# A nanobody on ribosomal protein S24e, swap by swap

## How the starting design sits

The target is 30S ribosomal protein S24e, a component of the small ribosomal subunit; the chain modelled here may be only one domain of it. The binder is a nanobody, numbered straight along its chain rather than by an antibody scheme.

Target sequence: MDETILTLHPQGKKGVRIDRSKYDAMKNTLLQTLATRPLTHDELTNAVVKALKGKFQGSIRWYMEATKLDLEARKVIERVPGEAHDVYRVKKG

Starting binder sequence: QVQLVESGGGLVQAGGSLRLSCTASGYPFSKLFMAWYRQAPGKERELVAAINTFGGTLYADSVKGRFTISRDNTKNTVSLQMDSLKPEDTAVYYCNANYFDDDSWKLYSFWGQGTQVTVSS

Modelled complex:
Amino acid sequence: MDETILTLHPQGKKGVRIDRSKYDAMKNTLLQTLATRPLTHDELTNAVVKALKGKFQGSIRWYMEATKLDLEARKVIERVPGEAHDVYRVKKG
Amino acid sequence: QVQLVESGGGLVQAGGSLRLSCTASGYPFSKLFMAWYRQAPGKERELVAAINTFGGTLYADSVKGRFTISRDNTKNTVSLQMDSLKPEDTAVYYCNANYFDDDSWKLYSFWGQGTQVTVSS
């Protein structure tokens, strides 16, 4: 039986239930990418697609968006205030 | 908690090579996101290369094809092989480690004290 996780949404909307292994792979990829510097949504998408192409079963972009929203809701990552485009960064611990 | 010790810096002529090494302790190495950054005088610290827990790598455009990051989980080391060095590569190079704590849901970042690399023409 594959373990799943119910993702959170930063606005309190209904999350989605996804495989734990896919969530973990996407979480690690997002965090390792954003740990290097803040990135726009497009830069982050391109980096994640490049990192996971051929190694990920399912829609990379769909799972990335679900996992990104979950990490935003958990205050792990944030949108940078005052930027003209959506720029994301890791909240430092 | 995580402690990082860099080695391998020094003086080298342009076109030469150096290998930097960083040993980590205080946390399971296989769970660390490792990177090398550099800072030249009067400039901001910039990413050079990063290696994730699965072996995936990322390089700054300025070093692609010349630098190679690698990790050895049995020795708890991350290395940066620097070939075809240019005077522009002169900087203090810093080892960086990050880990994600599943209990606190936070990413923690740690830095070495740095090692000087000087490339003469």
């Amino acid at each position: 039986m594959d373990e799943t996780i119910l993702t959170l949404h930063p606005q309190g909307k209904k999350g989605v239930r996804i495989d734990r292994s896919k969530y973990d792979a996407m979480k690690n990829t997002l965090l390792q990418t954003l740990a290097t510097r803040p990135l726009t949504h497009d830069e982050l998408t391109n980096a994640v697609v490049k990192a996971l192409k051929g190694k990920f079963q399912g829609s990379i972009r769909w799972y990335m968006e679900a996992t990104k929203l979950d990490l935003e809701a958990r205050k792990v990552i944030e949108r940078v205030p005052g930027e003209a485009h959506d720029v994301y960064r890791v909240k430092k611990g | 908690q995580v402690q990082l010790v860099e080695s391998g810096g020094g003086l080298v002529q342009a076109g030469g090579s150096l290998r930097l090494s960083c040993t980590a302790s205080g946390y399971p190495f296989s769970k660390l996101f490792m990177a090398w950054y550099r800072q030249a005088p009067g400039k901001e610290r910039e990413l050079v290369a990063a290696i994730n827990t699965f072996g995936g790598t990322l390089y700054a455009d300025s070093v692609k094809g010349r630098f190679t990051i690698s990790r050895d989980n049995t020795k708890n080391t991350v290395s940066l092989q620097m070939d075809s060095l240019k005077p522009e590569d002169t900087a203090v190079y810093y080892c960086n480690a990050n880990y994600f704590d599943d209990d606190s849901w936070k990413l923690y970042s740690f830095w070495g004290q740095g090692t000087q690399v000087t490339v003469s023409s």

Nobody has measured binding here: the structures and the effects of every swap are all computed by a prediction model.

The binder lies across a target helix (Lys27 to Thr36) and the chain end around Val90 to Gly93. From CDR1, binder Phe33 rests on target Leu31 and Gln32. From CDR2, Asn52 hydrogen-bonds to target Gln32 and Phe54 covers target Asn28. Framework Leu47 touches target Thr36, while framework Lys64 sits near target Lys50, a pairing of like charges.

CDR3 supplies the rest. Phe100 packs against target Lys27, Leu31 and Val76, and Asp102 forms a salt bridge with target Lys27. Trp105 covers target Arg74 and Val76, Lys106 lies on target Gly93, and Leu107 meets target Val90. Much of this surface is positively charged, with greasy patches between the charges.

## CDR3 across the helix and the lysine loop

The first candidate has two swaps in CDR3, tryptophan 105 to methionine and lysine 106 to arginine. It comes out ahead in the prediction, and both swaps carry forward. Met105 keeps the contacts Trp105 had, with target Arg74 and Val76. Arg106 adds a side-chain hydrogen bond to the backbone of target Lys75 and spreads over target Lys91, Lys92 and Gly93, though its charge sits close to that of Lys91. Nearby, binder Leu107 gains target Ala35 and a backbone hydrogen bond with Lys91. Arginine's longer reach may help, but the pair can't be split.

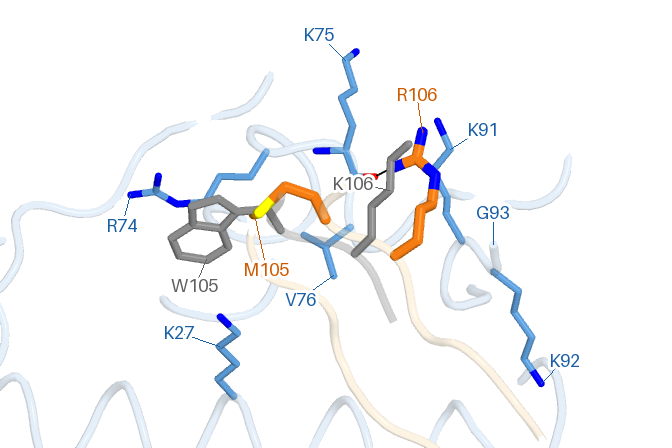
Tryptophan 105 to methionine and lysine 106 to arginine, with the old side chains in gray, the new in orange, and target residues including Arg74, Lys75, Val76 and Lys91 in blue. Only one of the repeated predictions is pictured each time, with dashes for its possible hydrogen bonds; a bond that most other predictions lack is treated as absent in the text.

Next come phenylalanine 100 to asparagine and leucine 107 to isoleucine, also in CDR3. The predicted effect is strongly negative, and the working design stays put. In it, Phe100 packs on target Lys27, Leu31 and Val76, while Leu107 covers Ala35 and Val90 and pairs backbone to backbone with Lys91 and Gly93. The model can't place either replacement with confidence. Asparagine is a small polar stand-in for a greasy ring, a plausible part of the problem, but the blame can't be divided.

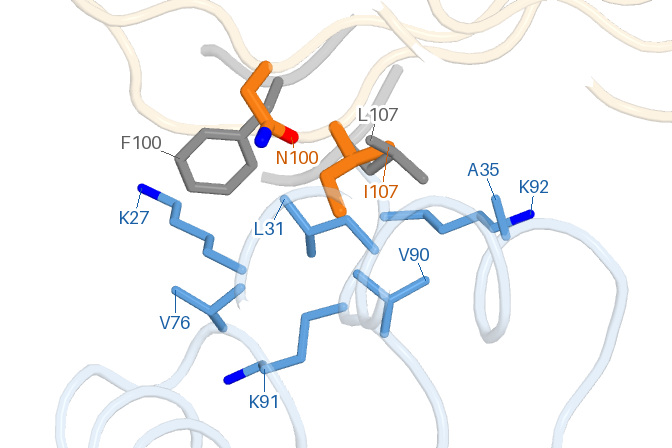
Phenylalanine 100 to asparagine and leucine 107 to isoleucine, laid onto the earlier design's pose, with target Lys27, Leu31, Ala35, Val76 and Val90 among the residues drawn.

## CDR2's far end, with CDR3 alongside

This candidate makes one swap at the end of CDR2, leucine 58 to tyrosine. It comes out behind in the prediction, so Leu58 stays. Leu58 packs on target Gln32; Tyr58 moves over to target Ala47. Two hydrogen bonds from other binder residues vanish as well, Asn52 to target Gln32 and Arg106 to the backbone of target Lys75. The bulkier ring probably unsettles its surroundings more than its own new contact repays.

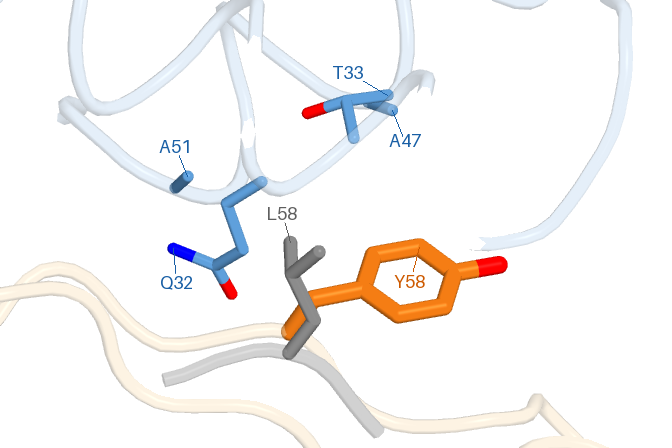
Leucine 58 to tyrosine, with target Gln32, Thr33, Ala47 and Ala51.

Another pair follows: threonine 57 to phenylalanine in CDR2 and leucine 107 to tryptophan in CDR3. The predicted effect is negative by a wide margin, and neither swap is kept. Thr57 only grazes target Gln32 and Ala51, whereas Leu107 is well engaged with target Ala35 and Val90 and with the backbone of Lys91 and Gly93. Neither new ring gets a reliable position in the model. Crowding is a fair suspicion with two large side chains arriving together, but nothing shows which one matters more.

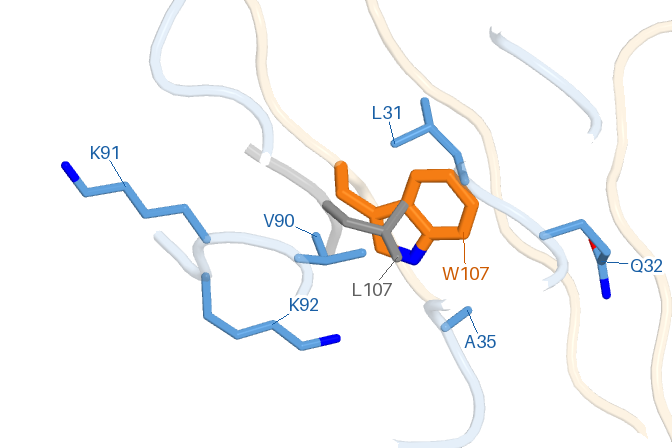
Leucine 107 to tryptophan, with target Leu31, Gln32, Ala35, Val90, Lys91 and Lys92.

The same two loops change again, with leucine 58 to glutamate and leucine 107 to methionine. This candidate falls far behind in the prediction, and the working design is unchanged. Met107 still packs on target Val90, adds Leu31 and Lys92, gives up Ala35, and keeps its backbone bonds with Lys91 and Gly93. Glu58 loses Gln32 and only brushes target Thr33, and Arg106 drops its bond to the backbone of Lys75. Trading a greasy side chain for a charged one at 58 is the likelier fault, though the pair doesn't prove it.

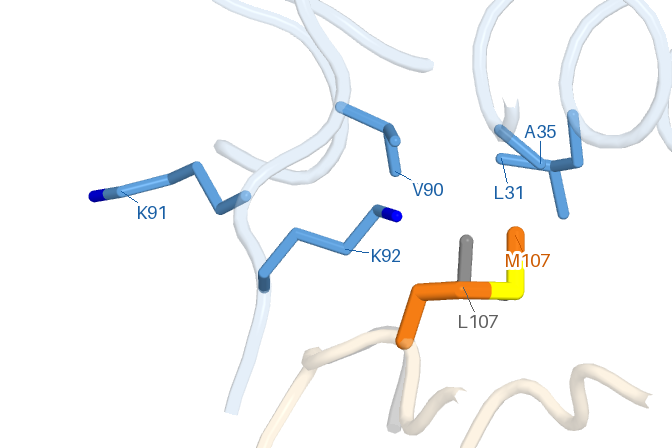
Leucine 107 to methionine, with target Leu31, Ala35, Val90, Lys91 and Lys92.

Two CDR3 positions change next, aspartate 102 to asparagine and arginine 106 to lysine. The predicted effect is negative, and large; both swaps are dropped. Asp102 has a salt bridge with target Lys27, while Asn102 scarcely reaches that lysine. Lys106 keeps only target Gly93, losing Lys91, Lys92 and the bond to the backbone of Lys75. Binder Leu107 also loses its backbone bonds with Lys91 and Gly93, and Tyr108 leaves Gly93. New contacts from binder Ala50 to target Gln32 and Asn52 to target Thr29 don't make up for it. Asparagine has no charge to offer Lys27, which probably hurts, but Lys106 may share the blame.

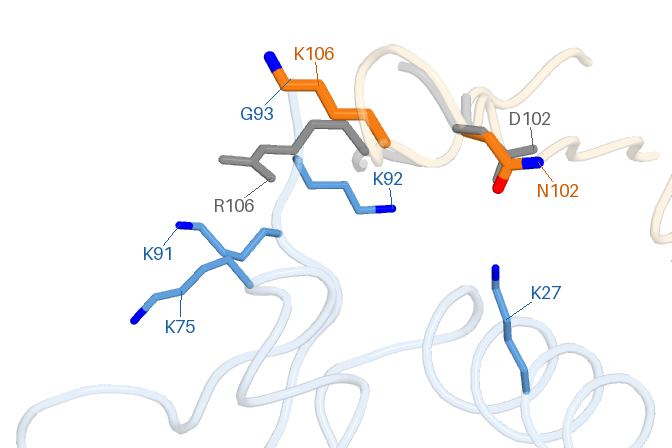
Aspartate 102 to asparagine and arginine 106 to lysine, with target Lys27, Lys75, Lys91, Lys92 and Gly93.

## Position 106 and the body of CDR2

Now a single swap, arginine 106 to leucine. It comes out ahead in the prediction, and Leu106 joins the working design. The side-chain hydrogen bond to the backbone of target Lys75 is gone, yet Leu106 still packs on target Lys91, Lys92 and Gly93. The likely gain is that a positive charge no longer sits beside the target's lysines while the packing survives.

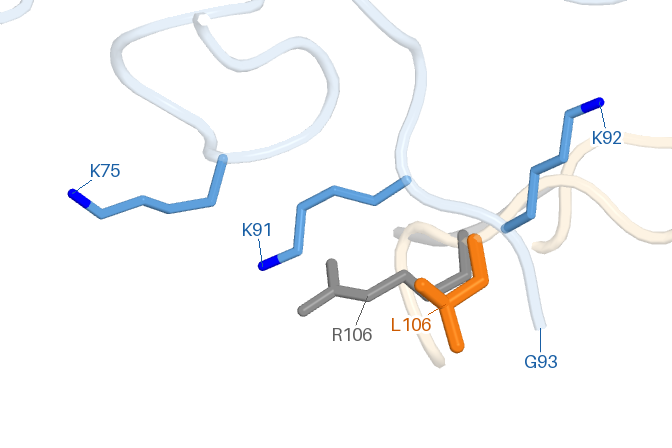
Arginine 106 to leucine, with target Lys75, Lys91, Lys92 and Gly93.

The following candidate combines glycine 56 to histidine in CDR2 with leucine 106 to tryptophan in CDR3. It lands far behind in the prediction, so neither is retained. His56 keeps the backbone hydrogen bond that Gly56 makes to target Gln32, and adds packing on target Leu52 and Lys55. Trp106 holds target Lys92 and Gly93 but loses Lys91, and binder Asn52 loses its bond to Gln32. These modest losses don't really explain so large a drop.

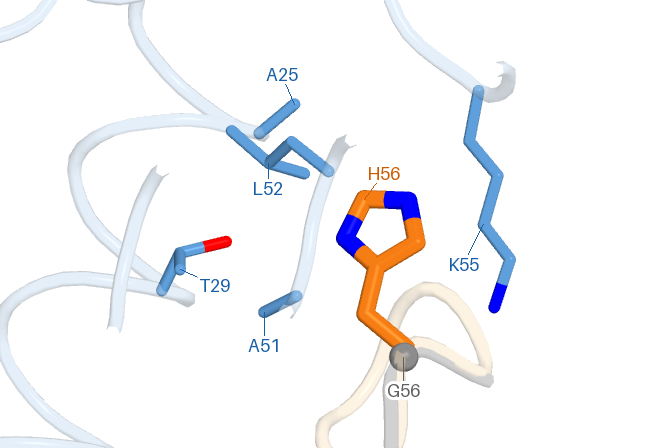
Glycine 56 to histidine, with target Ala25, Thr29, Ala51, Leu52 and Lys55.

In CDR2, asparagine 52 to tyrosine is tried alone. The predicted effect is positive, and Tyr52 is carried forward. Asn52 packs on and hydrogen-bonds to target Asn28 and Gln32. Tyr52 packs on target Thr29, Gln32 and Ala51 and hydrogen-bonds to Thr33. Around it, the side chain of binder Tyr37 bonds to the backbone of target Thr36, the backbone of Thr53 bonds to Gln32, and Phe54 reaches Ala51. In exchange, Phe54 leaves target Asp24 and Ala25, and Gly56 loses its bond to Gln32. Tyrosine probably suits the spot because it offers both a broad ring and a polar group.

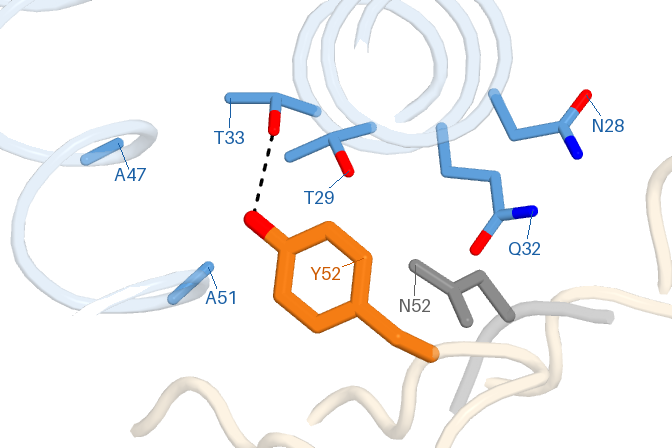
Asparagine 52 to tyrosine, with target Asn28, Thr29, Gln32, Thr33, Ala47 and Ala51.

## Along CDR3, from 98 to 107

At the start of CDR3, asparagine 98 becomes leucine. This comes out far behind in the prediction, and Asn98 stays. Both side chains pack on target Ala35, so the direct contact looks much the same. The visible loss is the bond from binder Tyr37 to the backbone of target Thr36. That seems too little to account for the size of the effect.

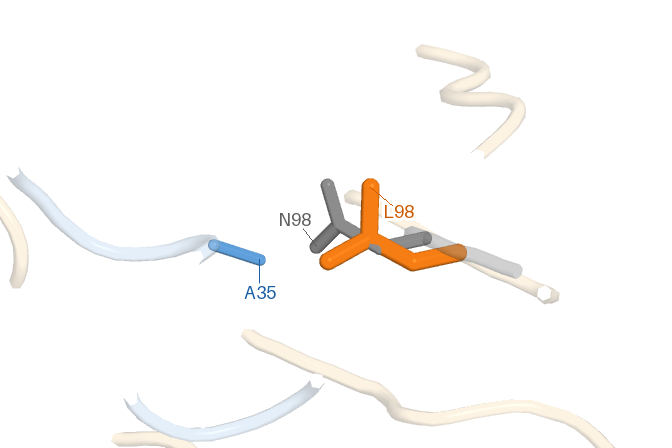
Asparagine 98 to leucine, with target Ala35.

Position 106 returns with leucine 106 to isoleucine. The predicted effect is negative, and Leu106 remains. Ile106 touches only target Gly93, where Leu106 also covers Lys91 and Lys92. Its neighbor Leu107 loses both backbone bonds, with target Lys91 and Gly93, and its packing on Lys92. The two side chains are equally greasy and equal in size, so the difference in shape is the probable cause.

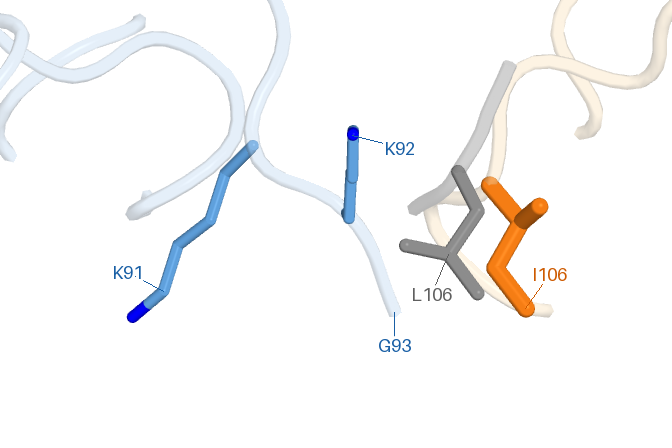
Leucine 106 to isoleucine, with target Lys91, Lys92 and Gly93.

One position along, leucine 107 changes to tyrosine. The prediction puts this candidate level with the working design, which keeps its leucine. Tyr107 holds target Ala35 and Val90 and both backbone bonds, with Lys91 and Gly93. It gains target Leu31 and gives up Lys92. One contact traded for another, with the backbone pairing intact, fits a neutral result.

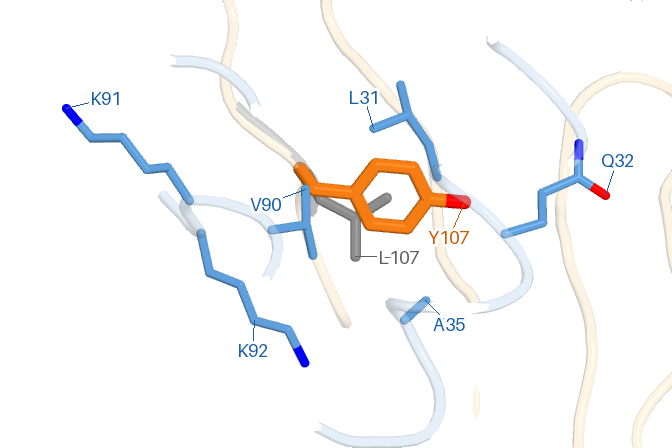
Leucine 107 to tyrosine, with target Leu31, Gln32, Ala35, Val90, Lys91 and Lys92.

## Positions 52 and 102 against the helices

Here tyrosine 52 to phenylalanine in CDR2 is paired with leucine 106 to lysine in CDR3. The predicted effect is heavily negative, and both swaps are left out. Phe52 still packs on target Gln32 and picks up Thr33 and Thr36, but loses Thr29, Ala51 and the hydrogen bond to Thr33. Lys106 finds no lasting contact. Binder Phe54 shifts onto Gln32 and away from target Leu52 and Lys55, and Asn98 leaves Ala35. Returning a positive charge to the lysine-rich edge is a likely handicap, but Phe52 may contribute too.

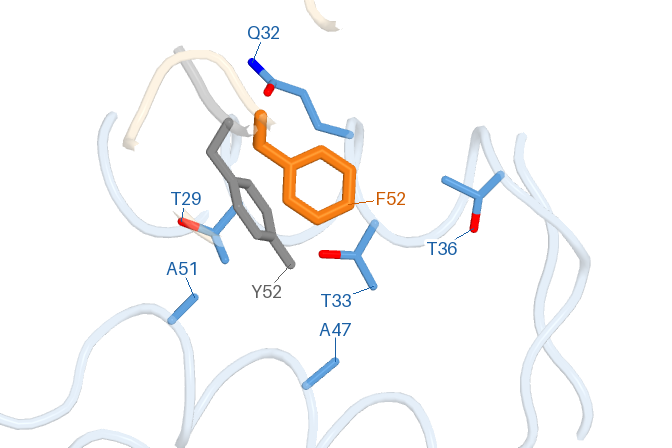
Tyrosine 52 to phenylalanine, with target Thr29, Gln32, Thr33, Thr36, Ala47 and Ala51.

Aspartate 102 to phenylalanine is a lone swap in CDR3. It comes out behind in the prediction, and Asp102 stays. The salt bridge with target Lys27 gives way to packing on Lys27 and Leu31. Binder Phe100 gains target Val90 but loses Lys27, Met105 loses Arg74, and Leu107 loses Val90. Greasy contact apparently doesn't repay the lost charge pairing and the reshuffled neighbors.

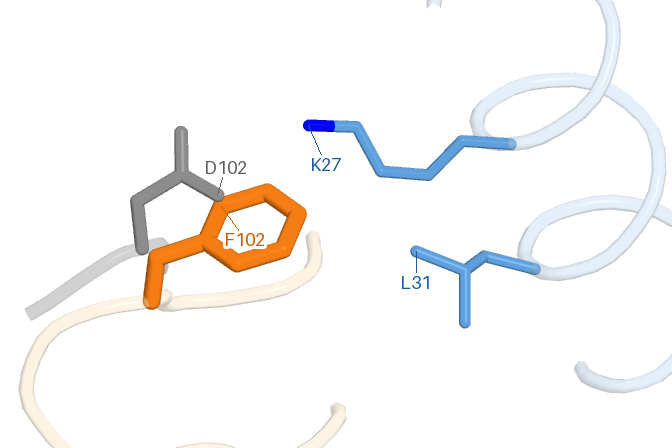
Aspartate 102 to phenylalanine, with target Lys27 and Leu31.

Back in CDR2, tyrosine 52 to lysine is tested by itself. The candidate drops far behind in the prediction, and Tyr52 is kept. Tyr52 has target Thr29, Gln32 and Ala51 beneath it and a hydrogen bond to Thr33; the model gives Lys52 no dependable position. A flexible, charged chain is probably a poor substitute for an aromatic ring here.

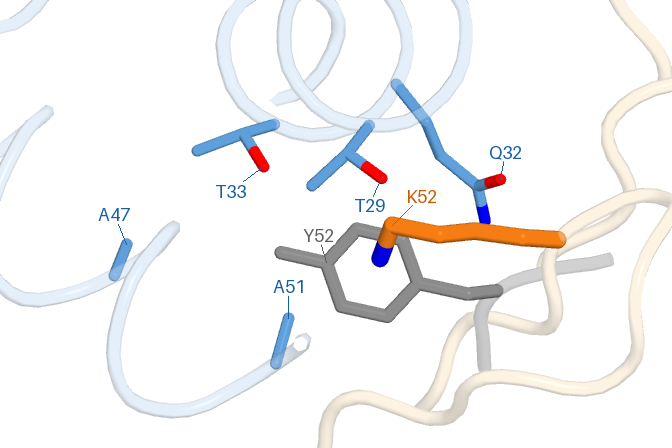
Tyrosine 52 to lysine, with target Thr29, Gln32, Thr33, Ala47 and Ala51.

## From the end of CDR3 to CDR1

At the end of CDR3, tyrosine 108 becomes glutamate. The predicted effect is negative, and the swap is not adopted. Tyr108 packs on target Gly93, while Glu108 makes no lasting contact. Binder Met105 also loses target Val76, and Leu106 loses Lys91 and Lys92. Glutamate's charge could in principle suit nearby lysines, but it seems not to replace the packing of the ring.

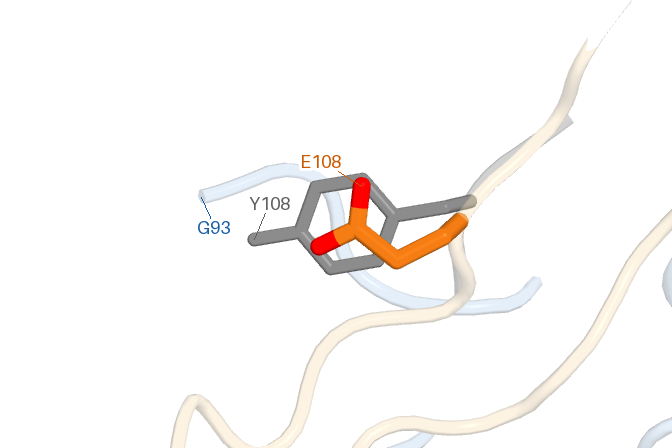
Tyrosine 108 to glutamate, with target Gly93.

Leucine 58 to valine revisits the end of CDR2. This one comes out behind in the prediction, so Leu58 remains. In the current pose Leu58 only skims target Thr36, and Val58 touches nothing consistently. Valine's shorter side chain may reach less far, but such a faint contact explains little.

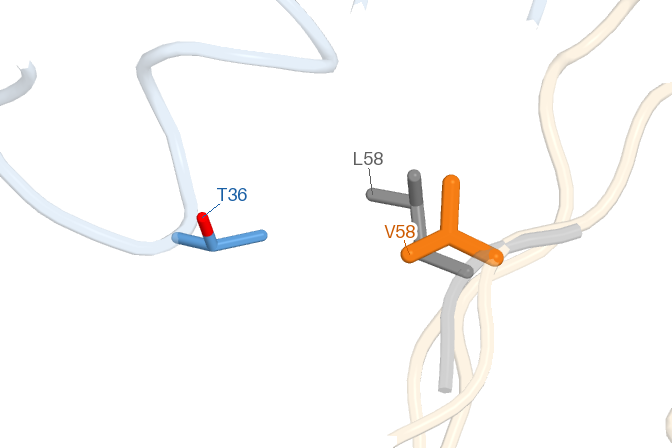
Leucine 58 to valine, with target Thr36.

Two CDR3 swaps come together next, tyrosine 99 to arginine and leucine 106 to glutamate. The predicted effect is negative, again by a large margin, and the working design stands. Neither Tyr99 nor Arg99 has a stable target contact. Glu106 keeps target Gly93 but loses Lys91 and Lys92. An opposite charge near lysines sounds attractive, yet here it comes with less packing; Arg99's share is unknown.

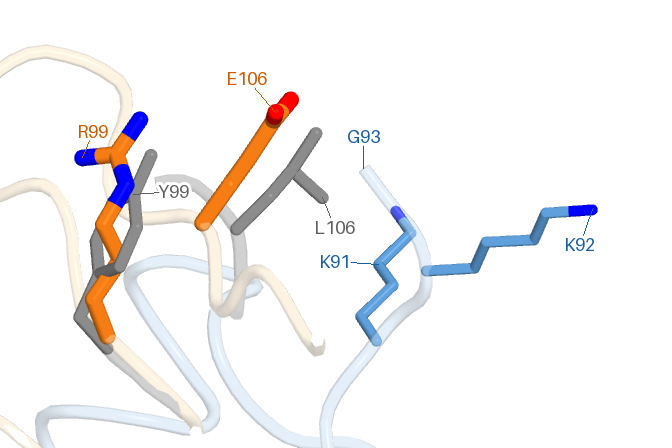
Tyrosine 99 to arginine and leucine 106 to glutamate, with target Lys91, Lys92 and Gly93.

Another pair spans CDR1 and CDR2: phenylalanine 33 to leucine and tyrosine 52 to glutamine. It comes out far behind in the prediction, and both original residues stay. Leu33 keeps target Gln32 but loses Ala35. Gln52 also keeps only Gln32, without Thr29, Ala51 or the bond to Thr33. Binder Phe54 then loses target Ala51, Leu52 and Lys55. Losing two aromatic rings at once probably thins the packing, though their shares can't be separated.

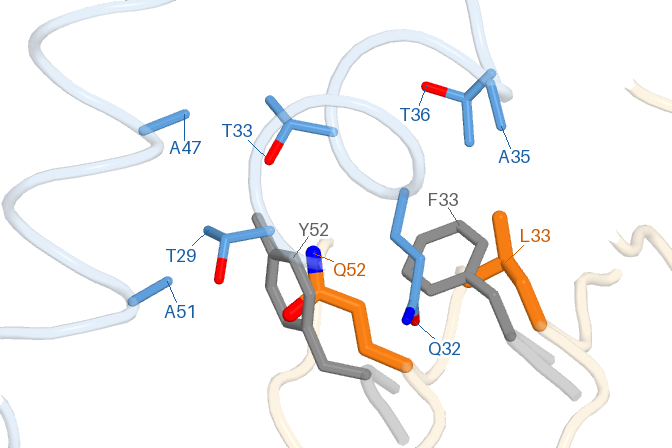
Phenylalanine 33 to leucine and tyrosine 52 to glutamine, with target Thr29, Gln32, Thr33, Ala35, Thr36, Ala47 and Ala51.

## The design that comes out on top

The best design differs from the start at three positions: Tyr52, Met105 and Leu106. It comes out far ahead of the starting design in the prediction, and the model is confident of its interface.

Final binder sequence: QVQLVESGGGLVQAGGSLRLSCTASGYPFSKLFMAWYRQAPGKERELVAAIYTFGGTLYADSVKGRFTISRDNTKNTVSLQMDSLKPEDTAVYYCNANYFDDDSMLLYSFWGQGTQVTVSS

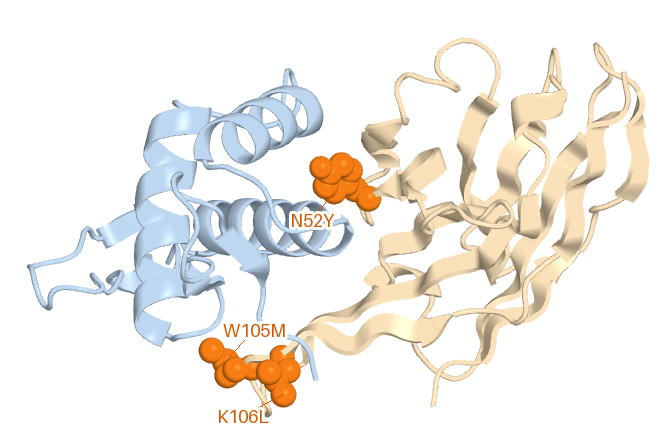
The whole final complex, target in pale blue and binder in pale orange, with the side chains that differ from the start as orange spheres.

## What this surface wants from a binder

Over the helix, the predictions favor tyrosine at 52, a ring that also hydrogen-bonds. Asparagine does less well and lysine much worse; phenylalanine and glutamine fail only in company with other swaps, so their verdicts are less sure. Phe33, Phe54 and Phe100 supply further aromatic packing, though 33 and 100 are tested only in pairs and 54 not at all.

Against target Lys27, keep an aspartate at 102. Phenylalanine there is predicted to be worse on its own, and asparagine does badly alongside a second swap.

Beside target Lys91, Lys92 and Gly93, position 106 favors leucine. It beats arginine and isoleucine in single swaps. Lysine, tryptophan and glutamate also trail, but always with a partner. The pattern suggests avoiding positive charge here, and not expecting a negative one to be enough.

Position 107 needs a side chain that packs on target Ala35 and Val90 while its backbone pairs with Lys91 and Gly93. Leucine and tyrosine are predicted to serve equally; isoleucine, tryptophan and methionine remain unresolved because each came with another change. Methionine at 105 covers target Arg74 and Val76, but its own benefit was never isolated.

Finally, the predictions favor leaving Asn98, Tyr108 and Leu58 alone. Their contacts are small, and for 98 and 58 they don't fully explain the losses, so treat those as cautions rather than rules.